Minibinder design against acylphosphatase-2

Target, acylphosphatase-2: MSTAQSLKSVDYEVFGRVQGVCFRMYTEDEARKIGVVGWVKNTSKGTVTGQVQGPEDKVNSMKSWLSKVGSPSSRIDRTNFSNEKTISKLEYSNFSIRY

Starting binder, 88 residues: SEVKIFLDLVKRLYLLLKVYEKFVEKKKNGSEKDKKKLIKQIRNNFKKMIRYVTEIALEYLPEEYQDISDDIMDEIFKDVKKLIRLLQ

Here is the predicted structure of the unmutated complex.
């Protein structure tokens, strides 16, 4: 089967020095390179949050980036993942920055 | 003031964008090799300058402006992408 991997959805919140460092811009670029959809935004408490959807291997790659890499000037202290589930179809057509 | 320092840095990013707008206009009907070379130059130079501006802004800009700083940089990034798309 050409689509053997299930589609996954996961929410995330990134803690650390993650605002003022172009984190959303680099997240959008990485998501598009990997081939996942969803969104990212800055929160009023100084974190970066969002949702990632796609084939399981690609979602796992994006989770690794969100917890270990981030933008060049960022310092990720920790990343929380929640609401991880299998989905039957993507809920977004692209990856976007929310304001 | 610290805000003035940040605005001067953002102005430098927009001046660089204006310089590359002129180069893109000259090369948009050129060879594919010339376009790819210019795309690479634009990506590399803006990546370096955005990082430079970001790191200086972190030092000088008060913490409450970090979200607004990200908003401004997102717009610059979008404008860089638009410029590259003219060569593609």
């Amino acid at each position: 089967m050409s689509t053997a991997q299930s589609l996954k959805s996961v929410d995330y919140e990134v803690f650390g020095r993650v605002q003022g460092v172009c984190f959303r811009m680099y997240t959008e670029d990485e998501a598009r390179k990997i081939g996942v959809v969803g969104w990212v935004k800055n929160t009023s408490k100084g974190t970066v949050t969002g949702q990632v959807q796609g084939p399981e291997d690609k979602v796992n790659s994006m989770k690794s980036w969100l917890s270990k890499v981030g933008s060049p000037s960022s310092r990720i202290d920790r990343t929380n993942f929640s609401n991880e589930k299998t989905i039957s179809k993507l809920e977004y057509s692209n990856f976007s920055i929310r304001y | 003031s610290e805000v003035k320092i940040f605005l001067d840095l953002v102005k430098r990013l927009y001046l660089l964008l204006k310089v590359y707008e002129k180069f893109v206009e000259k090369k948009k009907n050129g060879s594919e090799k010339d376009k790819k070379k210019l795309i690479k130059q634009i990506r590399n130079n803006f990546k370096k300058m955005i990082r430079y501006v970001t790191e200086i802004a972190l030092e000088y800009l008060p913490e409450e402006y970090q979200d607004i700083s990200d908003d401004i940089m997102d717009e610059i990034f979008k404008d860089v992408k638009k410029l590259i798309r003219l060569l593609q």

The site on the target comprised a loop from Gln19 to Cys22, the following helix (Arg24, Met25, Tyr26, Glu28, Asp29), strand residues including Arg17 and Asn42, and Pro72, Ser73 and Tyr99 in other loops. The binder met it with its second and third helices. All structures and binding effects were computed, not measured. Each mutant was compared with the baseline, the best design up to that point.

1. What Asp74Trp did was sharply reduce predicted binding. On binder helix 3, Asp74 had formed a salt bridge with target Arg24 and a hydrogen bond with Tyr99. Tryptophan lay against target Met25, Tyr26 and Asp29 instead, and the binder shifted, rearranging the contacts of helix 2. The new packing apparently could not replace the charge pairing.

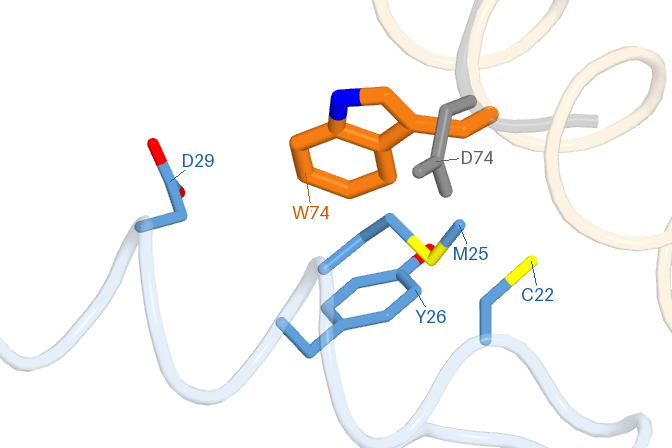
Asp74Trp near target Met25, Tyr26 and Asp29, with the old binder overlaid on the new pose (old side chain gray, new orange, target residues blue). Each close-up shows one of several predicted models, with close polar atoms joined by dashes; some don't hold up in repeat predictions, and the text doesn't count them.

2. Asp70Glu vs. the baseline in predicted binding: a large advantage to the baseline. Asp70, on helix 3, had hydrogen-bonded to target Asn42 and the backbone of Gly20, Val21 and Cys22. Glutamate traded the Val21 bond for one to Phe23 and paired with Arg24, but binder Gln66 lost its loop contacts and Asp67 its salt bridge. The extra methylene probably spoiled a close fit.

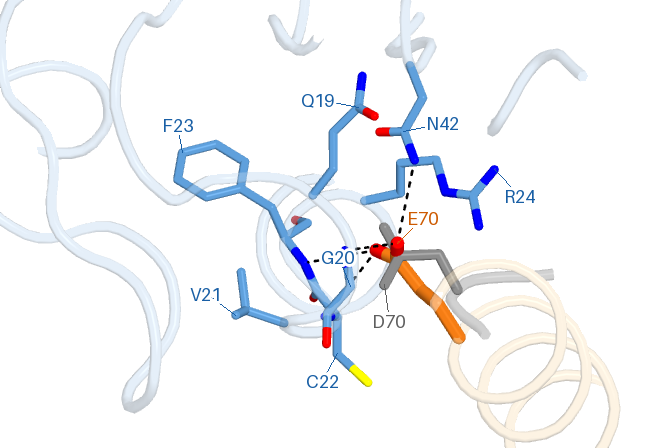
Asp70Glu with target Gln19 to Arg24 and Asn42.

3. There was reason to expect that Ile50Arg would make binding neither stronger nor weaker. Ile50, on helix 2, had only grazed target Cys22. Arginine packed against Cys22, Met25 and Tyr26, hydrogen-bonded to Tyr26 and paired with Asp29, while binder Asp67 lost its salt bridge to target Arg24. The added contacts brought no net gain, and isoleucine stayed.

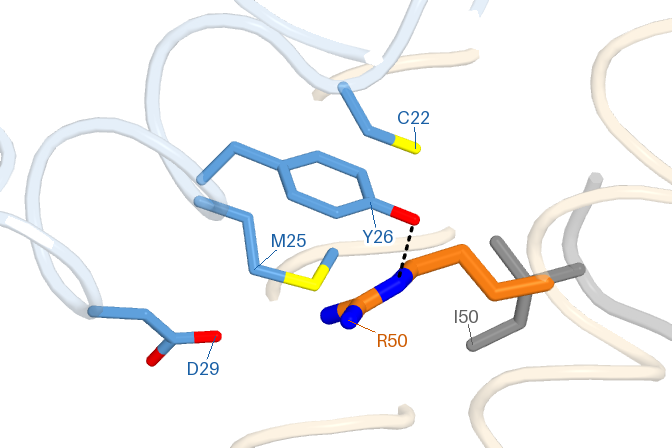
Ile50Arg with target Cys22, Met25, Tyr26 and Asp29.

4. Asp70His was predicted to be strongly affinity-reducing. No reliable bound arrangement emerged, so histidine's contacts were unknown. Together with the glutamate mutant, this suggested that the target loop needed a short carboxylate to accept hydrogen bonds from its backbone.

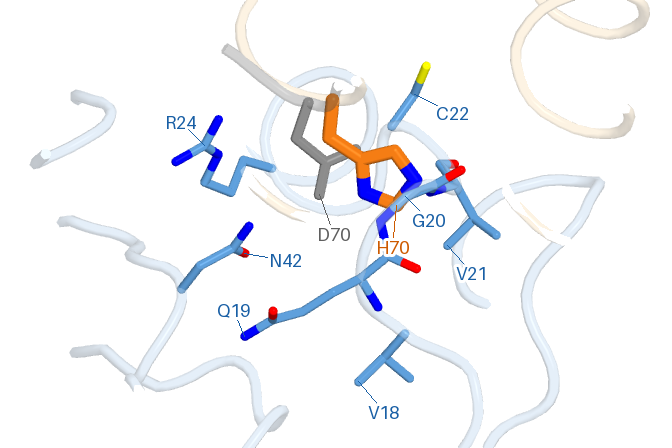
Asp70His overlaid on the baseline pose, with target Val18 to Cys22, Arg24 and Asn42.

5. In the Phe77Val mutant, the modelled interaction was greatly weakened. Phe77, on helix 3, had rested on target Met25, and with valine the binder could not be placed with confidence. The small side chain presumably could not cover the methionine as an aromatic ring did.

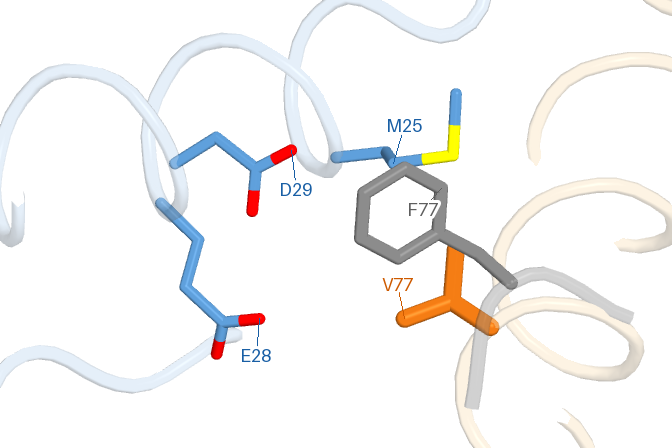
Phe77Val overlaid on the baseline pose, with target Met25, Glu28 and Asp29.

6. Asp74Asn cut predicted binding sharply and left no dependable model of the complex. Asparagine is about the size of aspartate but neutral, so it cannot form the salt bridge with target Arg24. With the tryptophan result, this pointed to negative charge as the requirement at binder position 74.

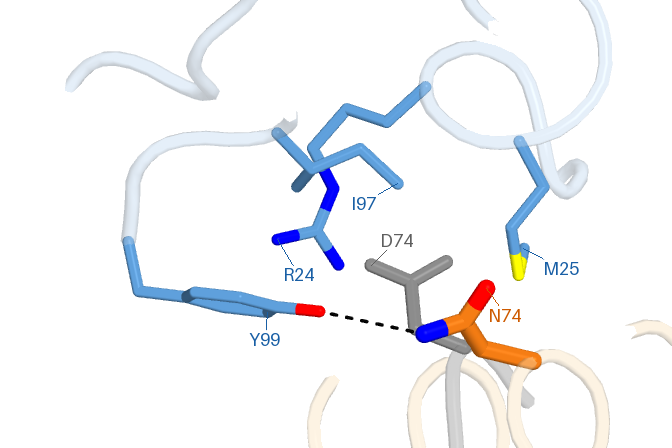
Asp74Asn with target Arg24, Met25, Ile97 and Tyr99.

7. Glu55Asp vs. the baseline: the predicted binding advantage went to the baseline. Both side chains hydrogen-bonded from helix 2 to target Ser73, so the contacts did not explain the loss. Aspartate's shorter reach or lower helix propensity may have contributed.

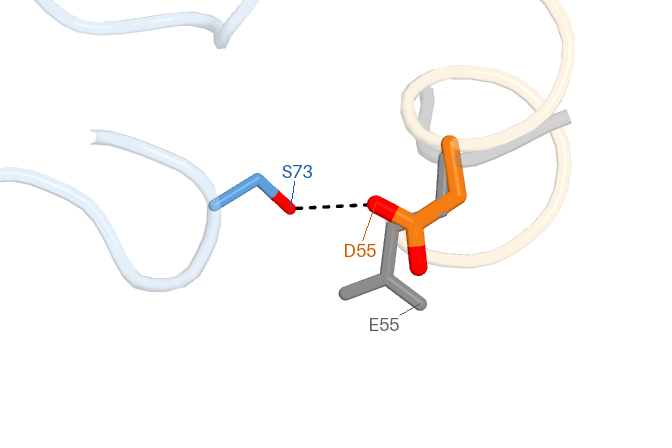
Glu55Asp with target Ser73.

8. Thr54Leu was expected to make binding much weaker. Thr54, on helix 2, had packed against target Val21, and the mutant had no well-defined bound position. Leucine may have been too bulky so close to the loop.

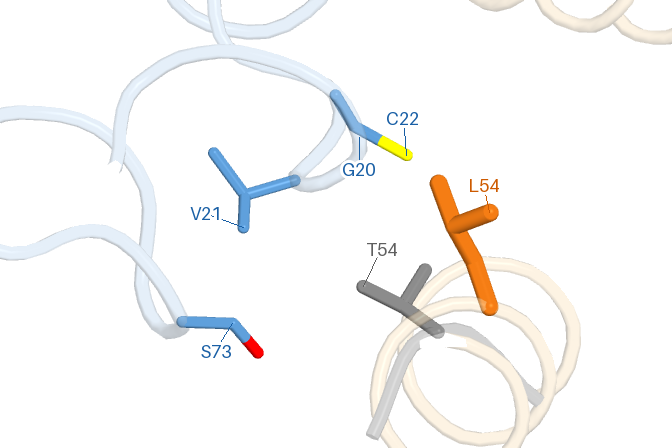
Thr54Leu overlaid on the baseline pose, with target Gly20, Val21, Cys22 and Ser73.

9. The computed annotation for Phe77Leu was strongly affinity-reducing. Leucine still touched target Met25, so no lost partner accounted for the drop. As with valine, hydrophobicity alone seemed a poor substitute for the broad, flat ring.

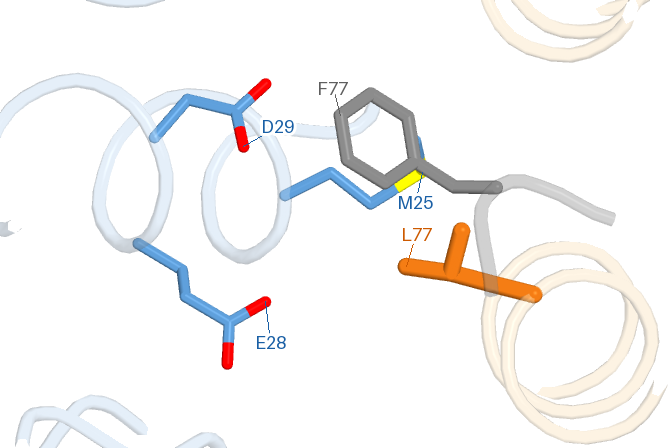
Phe77Leu with target Met25, Glu28 and Asp29.

10. In the Lys78Ala mutant, the predicted interaction was preserved. Lys78, on helix 3, had only brushed target Tyr99, and alanine made no lasting contact. Elsewhere, binder Lys47 paired with target Asp29 and binder Ile50 reached Met25. The lysine seemed to contribute little, but the baseline was kept.

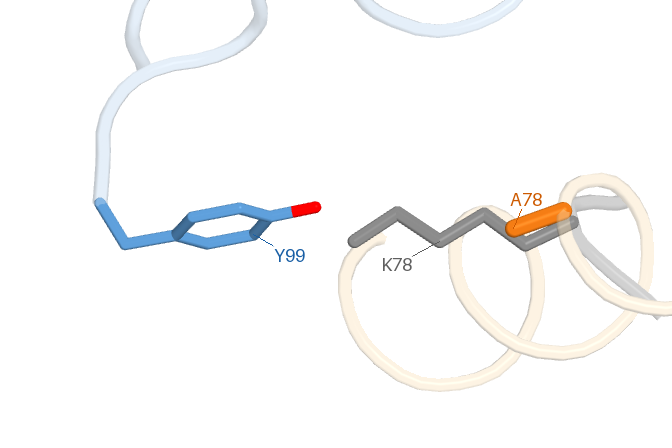
Lys78Ala with target Tyr99.

11. What Leu58Ile did was lower predicted binding. Both residues packed from helix 2 against target Arg17 and Val21. Since the partners were unchanged, the cause was uncertain, though leucine's shape may have suited this surface better.

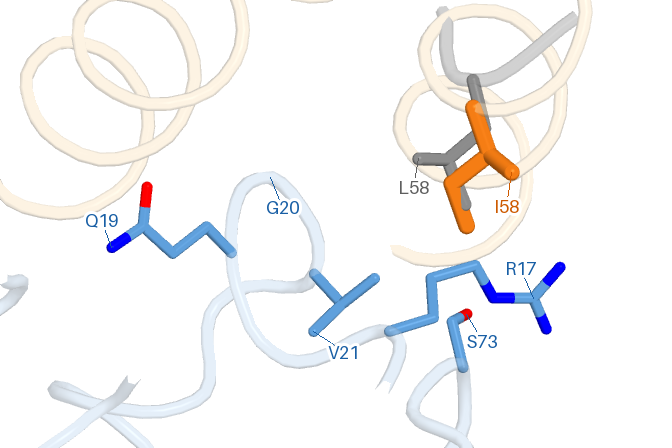
Leu58Ile with target Arg17, Gln19, Gly20, Val21 and Ser73.

12. Leu58His vs. the baseline in modelled binding: advantage to the baseline. Histidine kept both packing partners and added a hydrogen bond to target Arg17, while binder Thr54 gained one to Ser73. These did not compensate, again suggesting that leucine's particular nonpolar shape mattered.

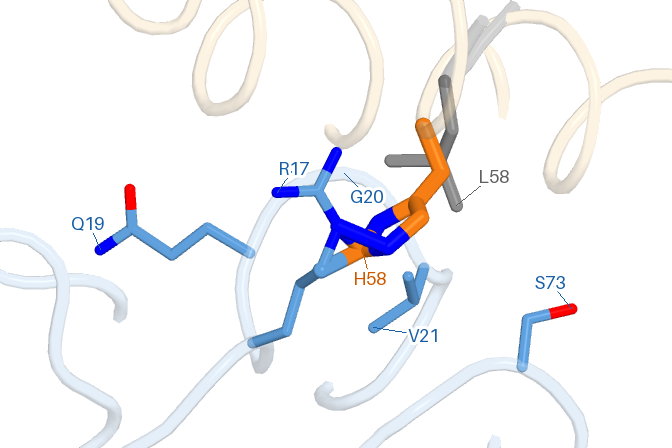
Leu58His with target Arg17, Gln19, Gly20, Val21 and Ser73.

13. There was reason to expect that Lys81Arg would make binding stronger. Both residues, on helix 3, formed salt bridges with target Glu28 and Asp29 near the like-charged Arg32. Binder Asp70 lost a backbone hydrogen bond to target Arg24. The contacts did not explain the gain, but the broad guanidinium group may have engaged the two carboxylates better. This mutant became the baseline.

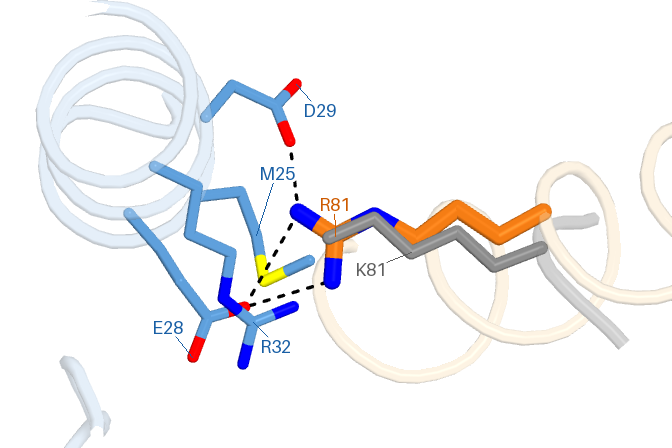
Lys81Arg with target Met25, Glu28, Asp29 and Arg32.

14. Asp67Ser was predicted to be affinity-neutral. On helix 3, serine kept the hydrogen bond to target Asn42 but gave up the salt bridge to Arg24, and binder Gln66 gained a backbone hydrogen bond with target Gly20. The charge was perhaps dispensable because binder Asp71 and Asp74 also paired with Arg24. The replacement was not carried forward.

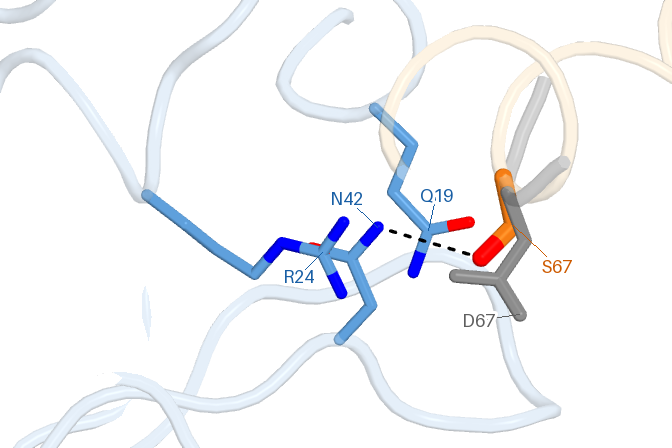
Asp67Ser with target Gln19, Arg24 and Asn42.

15. In the Phe77Ile mutant, the computed interaction was severely weakened. In the current baseline, the ring lay against target Cys22, Met25 and Tyr26, whereas isoleucine yielded no trustworthy complex. Like valine and leucine, it probably offered too little surface for this patch.

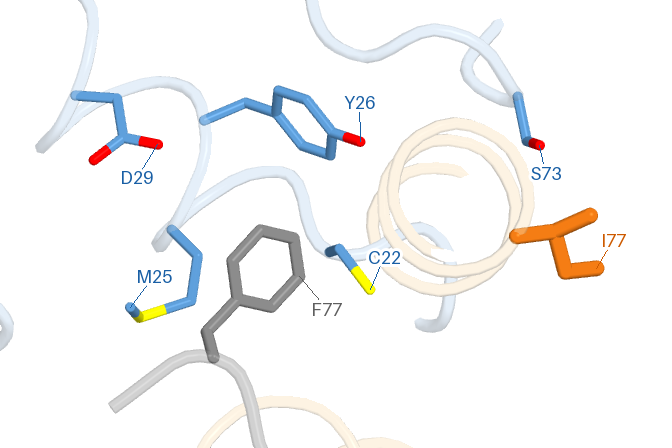
Phe77Ile overlaid on the baseline pose, with target Cys22, Met25, Tyr26, Asp29 and Ser73.

16. What Gln66Met did was boost predicted binding. Both side chains packed from helix 3 against target Gln19 and Gly20, so no new partner explained the gain. Glutamine had made no hydrogen bond there, and a nonpolar chain of similar length may have been easier to bury. This mutant became the baseline.

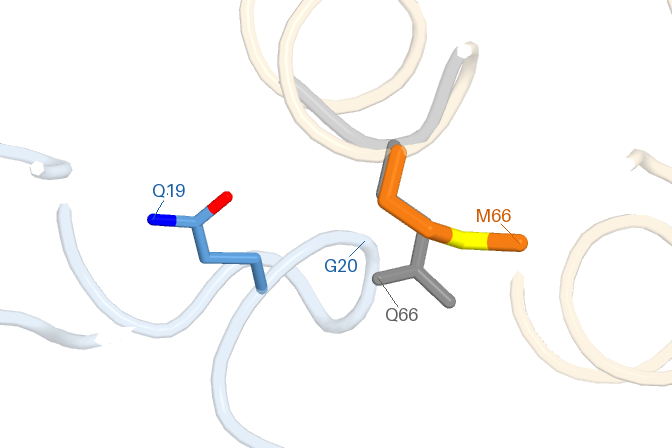
Gln66Met with target Gln19 and Gly20.

The best design carried Gln66Met and Lys81Arg. It had a confidently modelled interface and was predicted to bind better than the starting binder.

Final binder: SEVKIFLDLVKRLYLLLKVYEKFVEKKKNGSEKDKKKLIKQIRNNFKKMIRYVTEIALEYLPEEYMDISDDIMDEIFKDVRKLIRLLQ

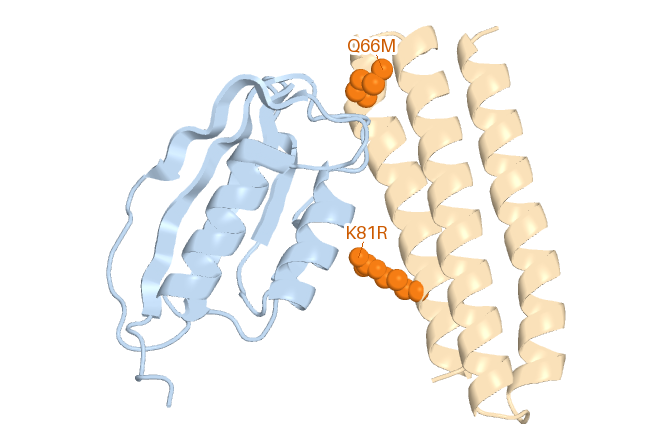
The final complex, with the target pale blue, the binder pale orange and the side chains that differ from the start as orange spheres.

Against this target, the predictions favored a binder anchored by three residues on helix 3: a short carboxylate at 70 for the backbone of target Gly20 to Cys22, a negative charge at 74 for Arg24 and Tyr99, and an aromatic ring at 77 over Met25. On helix 2, they favored a compact threonine at 54 against target Val21, glutamate at 55 for Ser73, and leucine at 58 against Arg17 and Val21. The predicted gains came from methionine at 66 beside target Gln19 and Gly20, and arginine at 81 facing Glu28 and Asp29.

Binder positions 50, 67 and 78 each tolerated the one replacement tried. The predictions argued against lengthening Asp70, removing the charge at 70 or 74, putting a smaller aliphatic residue at 77, enlarging Thr54, shortening Glu55, or exchanging Leu58 for isoleucine or histidine. Extra contacts alone were no guarantee of better predicted binding.